# Editing a minibinder against shikimate kinase

The starting design is a 64-residue minibinder that sets two helices and the edge of a strand against its target, shikimate kinase from an unclassified Acidobacteriota bacterium. Everything here, structures and outcomes alike, comes from computation rather than laboratory measurement.

Target: MTDEIVLPHSVRKAHSAMAVALVGFMGAGKTTVGEALALQLGWRFTDLDKLIETREGRSIEQIFQESGEAFFRRVEHALLRDSLEALSDPTVLALGGGAFAQAANCELLASANVPVVFLDAPVEELFRRCEQPGVVRPLRRSLDEFRELYNYRRPSYRKAQLQIATGNKEISSIGEEIIFGLGLIPASGAE

Starting design: MKSFKFSFSEPGFSASFSASNKYDAIEAFFIMAFALLNSGNEKAEEIFDKEYEKFKKFLKENFQ

A model of the two together, with the target as the first chain:
């Protein structure tokens, strides 16, 4: 009788990708989680919004004011494309809140085989994370518009390969969930 | 598609954007509002209150 060898569970999500992208609404913690994840992996960290500001020599607010949203989206798309084409080291890539809602950007990430992680939390918590410490009662009156935009964007975020609820979790635990969920291999994997 | 301009015009903070749909307008408003609230301007809450009431009317008049 020939016994079938039961192979060890392969890391079926073991990934040779040169990047992982973090998406989510305003306040989702993409930068904080992204920096921690990059450190855990020994990878680089890039924040696309910061890259846009550096390339333009202007803040996001100034770009919207001086050149408009359509221009911002064109620069966003171009810099995402250039970043993916120029990858030389594994990179954690944090995208701005509206970036993954753009079909062209979704197509770029898919074509580059970049896995996408949606970082989520209850919308009221996302809103509080965007506030300064202390009481900002007038800002809370705008929660309805914030929620409306969140609900508009969420179907796009749900296209991500992995969805992580970030509430009541340590930053390091979120990073471990991403690594396990995607089968990511640390750059110093000789350990 | 027709676009509409909104301006933060209260003394102490100046910003503006144009948008051709409701959700782009809401996003731009929050980008400007968070910049205002993080600016260190001691009147930021007062400015936000006035601009938000103006913004609600802007949305109703142009996108509903």
């Amino acid at each position: 009788m020939t016994d079938e060898i039961v192979l060890p569970h392969s890391v079926r999500k073991a990934h040779s990708a040169m990047a992982v992208a973090l998406v989510g609404f305003m306040g989702a913690g993409k930068t904080t989680v992204g920096e921690a994840l990059a450190l855990q992996l020994g990878w680089r960290f890039t924040d696309l919004d910061k890259l846009i500001e550096t390339r333009e020599g202007r803040s996001i607010e100034q770009i919207f004011q001086e050149s408009g949203e359509a221009f911002f989206r064109r620069v966003e798309h171009a810099l995402l494309r250039d970043s993916l084409e120029a990858l030389s080291d594994p990179t954690v890539l944090a995208l701005g809140g509206g970036a993954f809602a753009q079909a062209a950007n979704c197509e770029l990430l898919a074509s580059a085989n970049v896995p996408v992680v949606f970082l989520d939390a209850p919308v009221e918590e996302l809103f509080r994370r965007c506030e300064q410490p202390g009481v900002v009662r007038p800002l809370r009156r705008s929660l309805d518009e914030f929620r409306e935009l969140y609900n508009y964007r969420r179907p796009s975020y749900r296209k991500a390969q992995l969805q992580i609820a970030t509430g009541n979790k340590e930053i390091s635990s979120i990073g471990e969930e991403i690594i396990f969920g995607l089968g990511l291999i640390p750059a110093s994997g000789a350990e | 598609m027709k676009s509409f301009k909104f301006s933060f015009s209260e003394p102490g903070f100046s910003a503006s954007f144009s948008a051709s749909n409701k959700y782009d307008a809401i996003e731009a408003f929050f980008i400007m509002a968070f910049a205002l609230l993080n600016s260190g301007n001691e009147k930021a809450e007062e400015i936000f209150d006035k601009e938000y009431e103006k913004f609600k009317k802007f949305l109703k008049e142009n996108f509903q």

The binder's first helix makes most of the contacts. Its F30 and F34 flank target M26, I31 rests against target I60, E61 and F64, and E27 forms salt bridges with target R73 and R153. The second helix runs along the target's P138 to E145 stretch. Each step edits the working design, the best one so far.

## 1. Y23V+F34R

Problem: What happens when two aromatics on the first helix become valine and arginine?

Solution: Y23V+F34R is predicted to diminish binding sharply. Y23 lay against target E148, L149 and Y152, and F34 against target M26, C130 and L139. The variant has no reliable pose. Changing both patches together may cost too much nonpolar contact, though neither edit can be singled out.

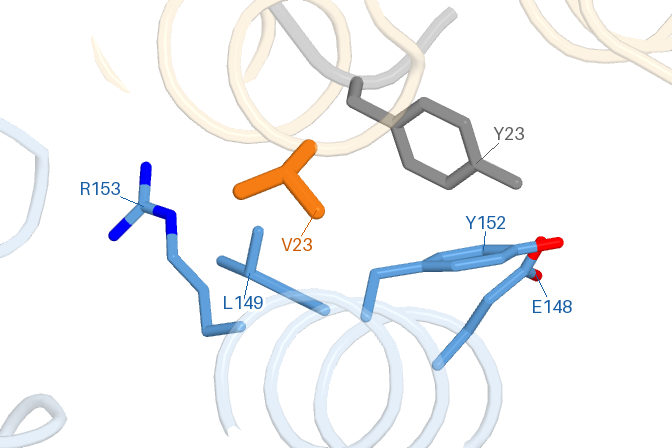
Y23V beside target E148, L149, Y152 and R153, with the old side chain gray, the new one orange and target residues blue. Each close-up shows one of several predicted models, with close polar atoms joined by dashes; a bond that most other predictions lack is treated as absent in the text.

## 2. M32R+Y52H+L59H

Problem: How do polar replacements across both helices fare?

Solution: M32R+Y52H+L59H is predicted to diminish binding greatly, leaving the binder's placement uncertain. M32 touched target E61 and Q65, while L59 only grazed target E145. Y52 hydrogen-bonded to target E145 and the backbone of target R141, a combination that the shorter histidine may not reproduce.

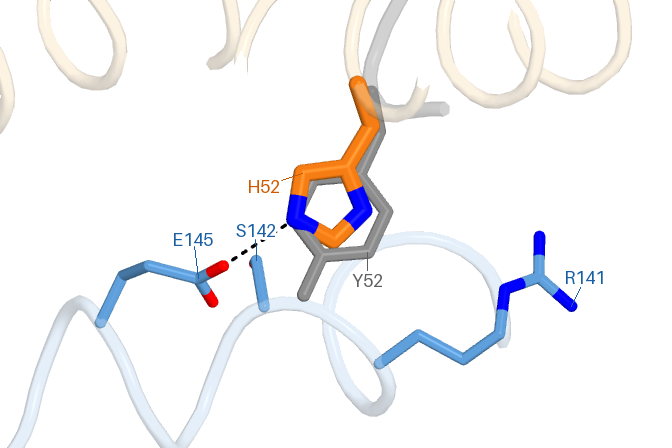
Y52H with target R141, S142 and E145.

## 3. S16N+K22M+E45D

Problem: What do edits around the rim do?

Solution: With S16N+K22M+E45D, predicted binding diminishes. The strand loses its backbone hydrogen bond from position 16 to target Q65, and neutral M22 cannot keep lysine's salt bridge to target E148. D45 still touches target P138. The losses seem to outweigh a new salt bridge between binder D24 and target R153.

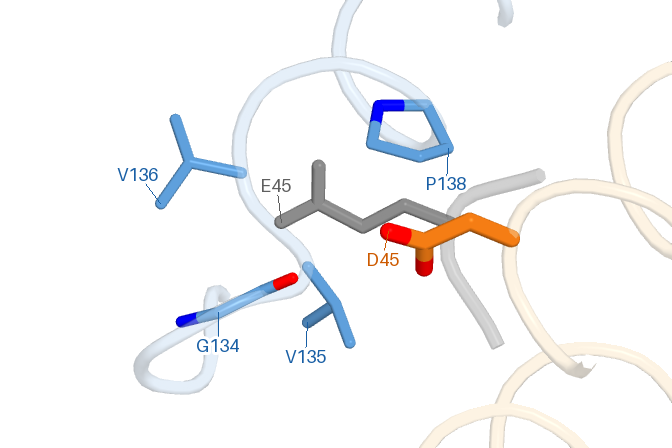
E45D near target V135, V136 and P138.

## 4. S16Q+F30Q+Y52N

Problem: Can amides stand in for a serine and two rings?

Solution: S16Q+F30Q+Y52N is predicted to diminish binding. F30 nestled among target M26, S142, E145 and F146, which Q30 merely brushes. N52 loses tyrosine's hydrogen bonds, and Q16 loses the backbone bond to target Q65. Amides probably fill the rings' spaces poorly.

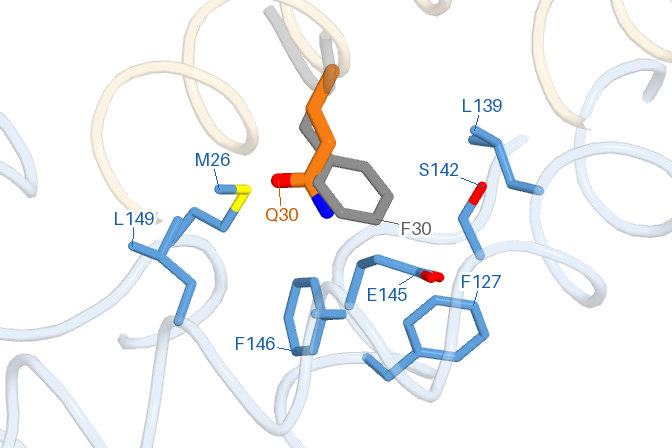
F30Q among target M26, S142, E145 and F146.

## 5. N38K+K56E

Problem: What follows from changing charges at the edge?

Solution: N38K+K56E is predicted to boost binding. K38 gives up asparagine's hydrogen bond to target Q132, and E56 puts a negative charge near target E145. Neither looks favorable, so the contacts do not explain the gain. Both edits join the working design.

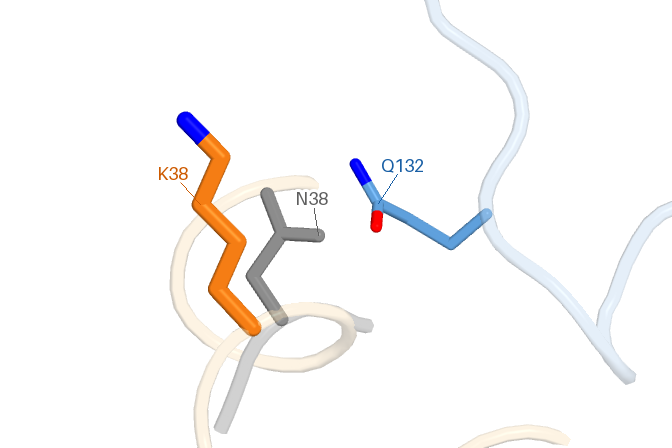
N38K next to target Q132.

## 6. Y23I+F48E

Problem: How does the design take an isoleucine on one helix and an acid on the other?

Solution: Predicted binding diminishes with Y23I+F48E. I23 keeps only target Y152 from tyrosine's contacts. On the second helix, F48 covered target P138 and L139, whereas E48 just skims target R137. A carboxylate is a poor partner for proline and leucine, making F48E the likelier cause.

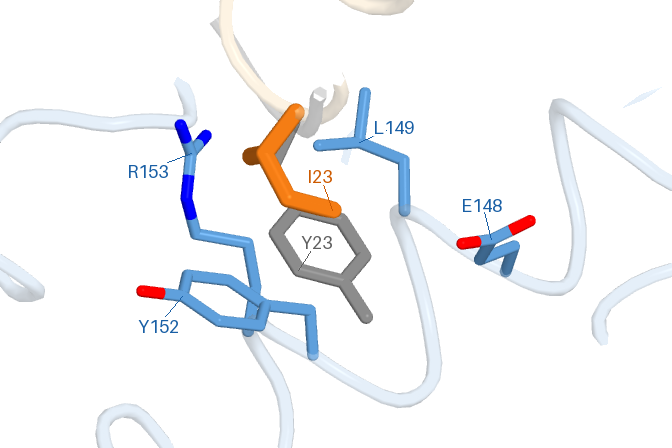
Y23I facing target E148, L149, Y152 and R153.

## 7. M32H+F34D

Problem: What do histidine and aspartate do in the first helix?

Solution: M32H+F34D is predicted to diminish binding. Contact at position 32 shifts from target E61 to Q65, and binder S16 loses its backbone hydrogen bond. D34 leaves target M26, C130 and L139 behind, probably because it is too short and polar for that patch.

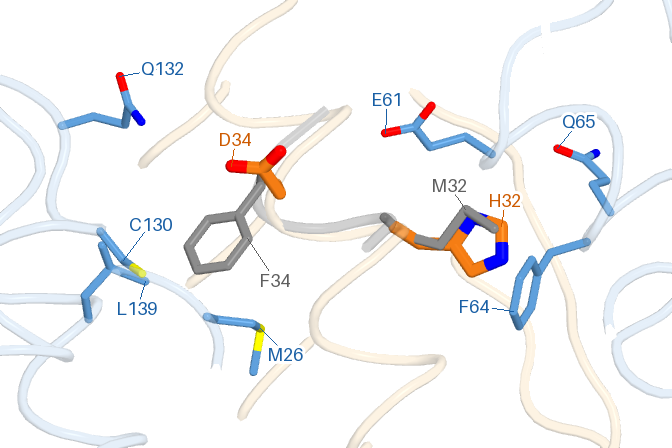
M32H and F34D with target M26, E61, Q65, C130 and L139.

## 8. M32H+E51F+E61K

Problem: What if the same histidine comes with two edits on the second helix?

Solution: M32H+E51F+E61K is predicted to boost binding substantially. H32 touches target E61, as methionine did, while binder positions 51 and 61 make no lasting target contact before or after. Binder S14 replaces S16 in hydrogen-bonding to target Q65, and binder F29 meets target S142.

Removing two acids may alter the helix or the overall charge helpfully, but the contacts do not establish a cause or credit any one edit. All three carry forward in the working design.

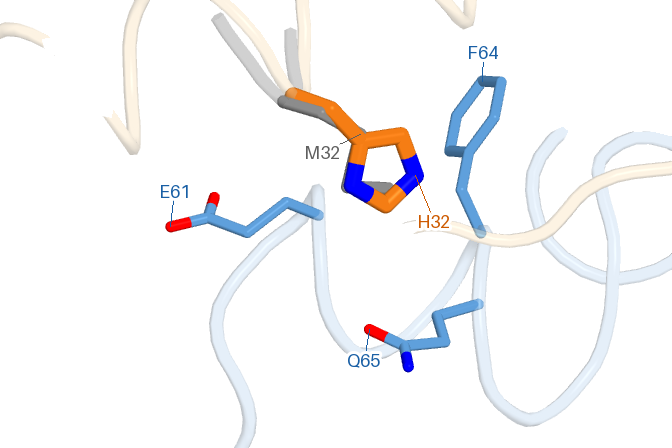
M32H alongside target E61, F64 and Q65.

## 9. H32F+F34R+E45D

Problem: What happens when one position gains a phenylalanine and another loses one?

Solution: H32F+F34R+E45D leaves predicted binding essentially unchanged. F32 spreads over target E61, F64 and Q65. R34 retains target M26, perhaps through its long aliphatic stem, but loses target C130 and L139. D45 stays against target P138. Gains and losses may cancel, and the working design stands.

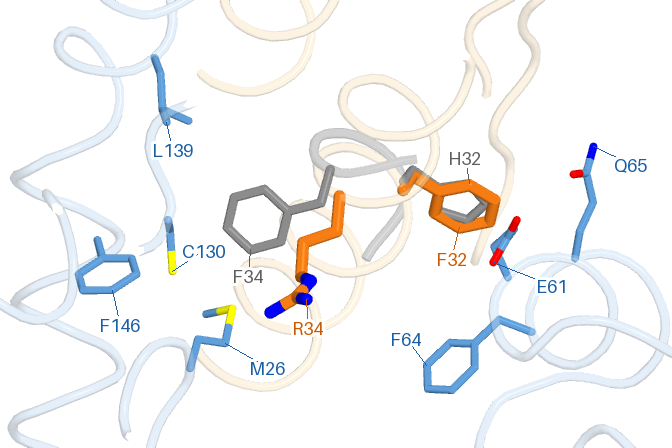
H32F and F34R with target M26, E61, F64, Q65, C130 and L139.

## 10. I26T+A35M+L37F

Problem: How does resizing side chains along the first helix play out?

Solution: I26T+A35M+L37F is predicted to diminish binding. T26 still meets target E145 and L149, and M35 still meets target E61. F37 trades target V135 for P138, while binder I31 loses target I60. Threonine may suit the target leucine less well, or methionine may crowd its site, but the cause is unclear.

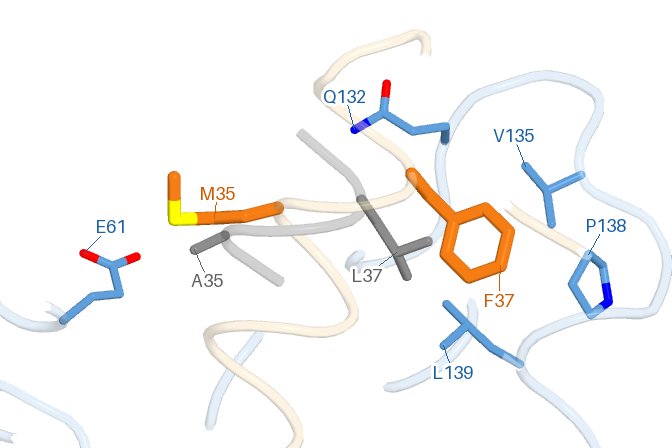
L37F and A35M near target E61, V135, P138 and L139.

## 11. F30M+E45R

Problem: Can a flexible hydrophobe replace a ring while a rim charge flips?

Solution: F30M+E45R is predicted to diminish binding steeply. M30 keeps the same target neighbors, M26, S142, E145 and F146, but may fill the space less snugly than a flat ring. Position 45 moves from target P138 to V136, and its new positive charge may be unwelcome on this arginine-rich stretch.

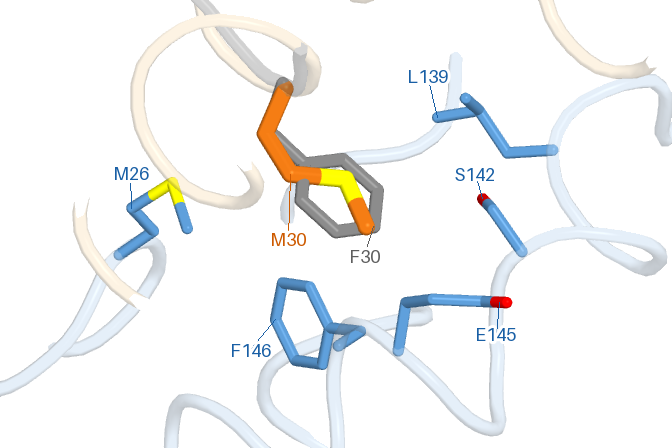
F30M amid target M26, S142, E145 and F146.

## 12. Y23I+D49Q

Problem: What does isoleucine at position 23 do when paired with the removal of an acid?

Solution: Y23I+D49Q is predicted to leave binding about level, so neither edit is kept. I23 preserves contact with target L149 and Y152. Q49 loses the salt bridge to target R141, which binder E53 also serves. This tolerance supports suspecting F48E in step 6.

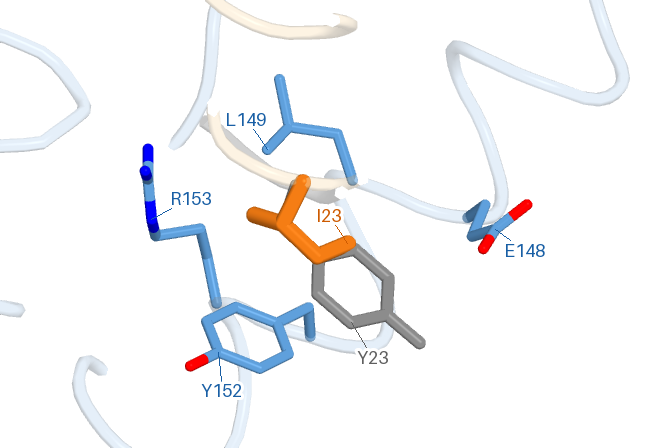
Y23I against target E148, L149, Y152 and R153.

## 13. D24P+F30D+L59Y

Problem: How do proline, aspartate and tyrosine fit into the helices?

Solution: D24P+F30D+L59Y diminishes predicted binding severely, and no dependable pose emerges. D24P removes a like charge near target E69, but proline can disturb a helix. F30D would put an acid beside target M26, F146 and E145, an unlikely match. L59 had little target contact to lose.

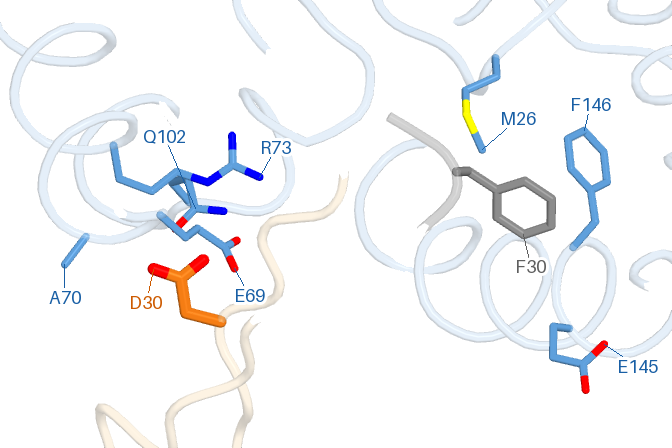
F30D in the variant laid onto the earlier design's pose, with target M26, E69, R73, E145 and F146.

## 14. D24R+I26R+F30N

Problem: What comes of offering arginines to the target's acids, with an amide at position 30?

Solution: D24R+I26R+F30N is predicted to diminish binding heavily, with no trustworthy placement. The arginines could in principle pair with target E69 and E145. However, I26 also covered target L149, and F30 met target M26 and F146. Losing that nonpolar surface probably outweighs any attraction.

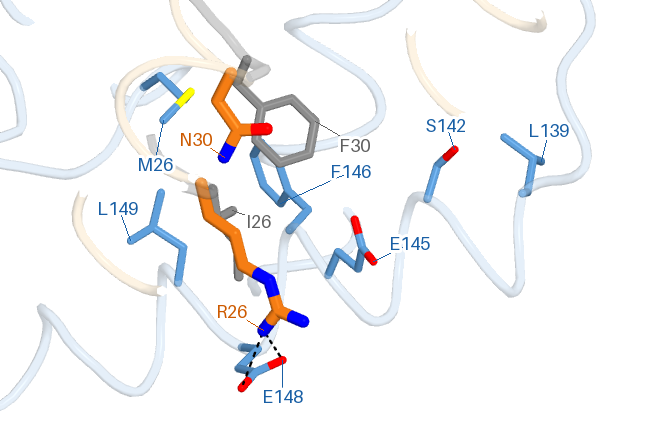
F30N and I26R with target M26, E145, F146 and L149.

## 15. F29M+F48W

Problem: What happens when two phenylalanines become other hydrophobes?

Solution: Predicted binding holds roughly steady with F29M+F48W. W48 keeps target P138 and L139, reaches target S142, and hydrogen-bonds to the P138 backbone. Meanwhile M29 loosens from target S142, and binder E53 loses its salt bridge to target R141. The larger ring appears to fit, but the pair is not adopted.

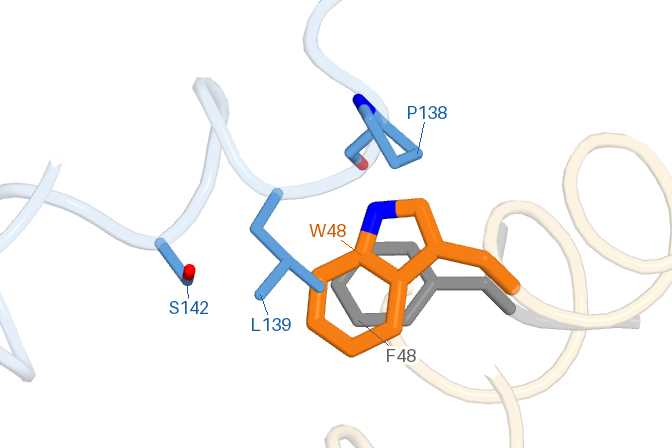
F48W by target P138, L139 and S142.

## 16. D24R+I26R+I31K

Problem: How do the same arginines fare with F30 intact and a lysine beside it?

Solution: D24R+I26R+I31K is predicted to diminish binding drastically, and the pose is unresolved. I31 sat against target I60, E61 and F64, where lysine's charge may be hard to accommodate despite the glutamate. The arginines recur from step 14, so they remain suspects too.

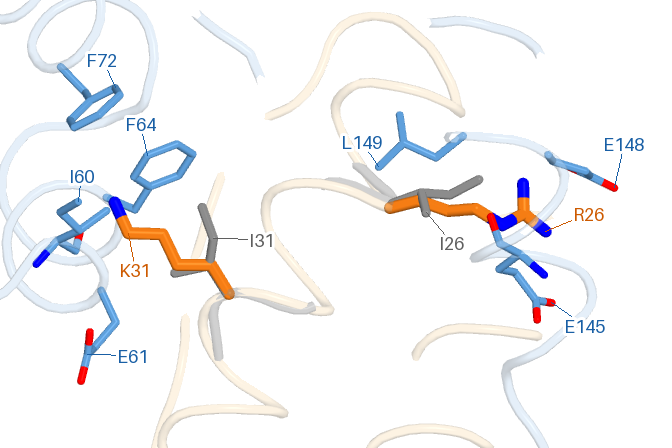
I26R and I31K in the variant laid onto the earlier design's pose, with target I60, E61, F64, E145 and L149.

## 17. F30I+E45K+F48L

Problem: Can aliphatic side chains replace two rings, with lysine at the rim?

Solution: F30I+E45K+F48L is predicted to diminish binding by a wide margin. I30 keeps target M26 and F146 but loses S142 and E145. L48 retains only target L139, and K45 has no stable contact, so both let go of target P138. Hydrophobicity alone seems insufficient without the rings' breadth.

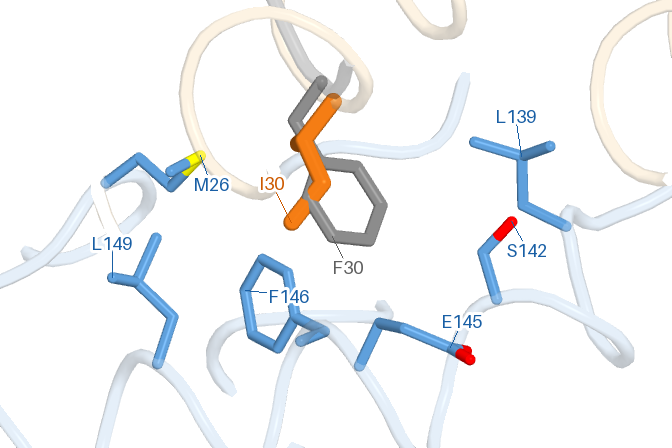
F30I with target M26, S142, E145 and F146.

## 18. S14Y+L37F

Problem: What do added aromatics on the strand and first helix contribute?

Solution: S14Y+L37F makes little difference to predicted binding and is not kept. Y14 hydrogen-bonds to target Q65 through a backbone interaction. F37 again exchanges target V135 for P138 while holding L139, suggesting that I26T or A35M mattered more in step 10.

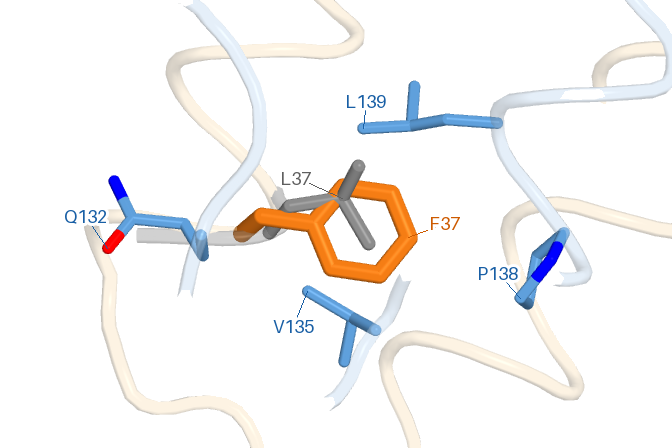
L37F near target Q132, V135, P138 and L139.

## What this target wants

The best design comes from step 8 and carries M32H+N38K+E51F+K56E+E61K. It is predicted to bind far better than the start, with a confidently modelled interface.

Final design: MKSFKFSFSEPGFSASFSASNKYDAIEAFFIHAFALLKSGNEKAEEIFDKFYEKFEKFLKKNFQ

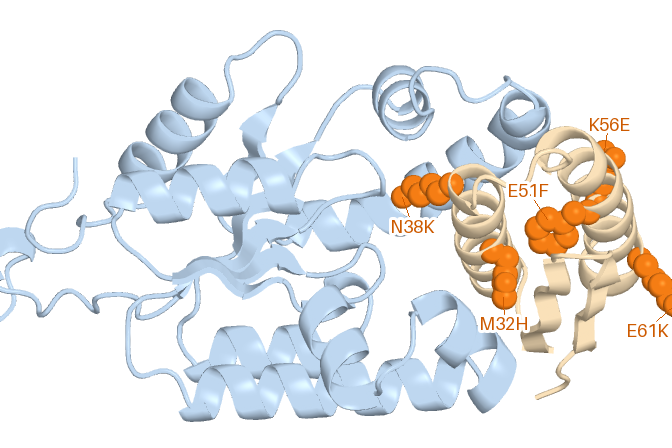
The final complex, with the target pale blue, the binder pale orange and side chains that differ from the start as orange spheres.

The predictions favor keeping the binder's nonpolar center: F30 against target M26 and F146, I26 against target L149, and I31 against target I60 and F64. Every variant replacing F30 fares worse, although always with other edits. On the second helix, they favor a large aromatic at 48 over target P138 and L139, and Y52 hydrogen-bonding to target R141 and E145.

The favored design surrounds this center with salt bridges: binder E27 to target R73 and R153, K22 to target E148, and D49 and E53 to target R141. Binder positions 14, 23, 32 and 37 appear more flexible, and 34 can take arginine in one combination.

The predictions argue against charged or small polar residues at 26, 30, 31 and 48, aspartate at 34, shorter side chains at 52, and positive charge at 45. The predicted gains come from grouped edits at or beyond the rim that leave the center intact.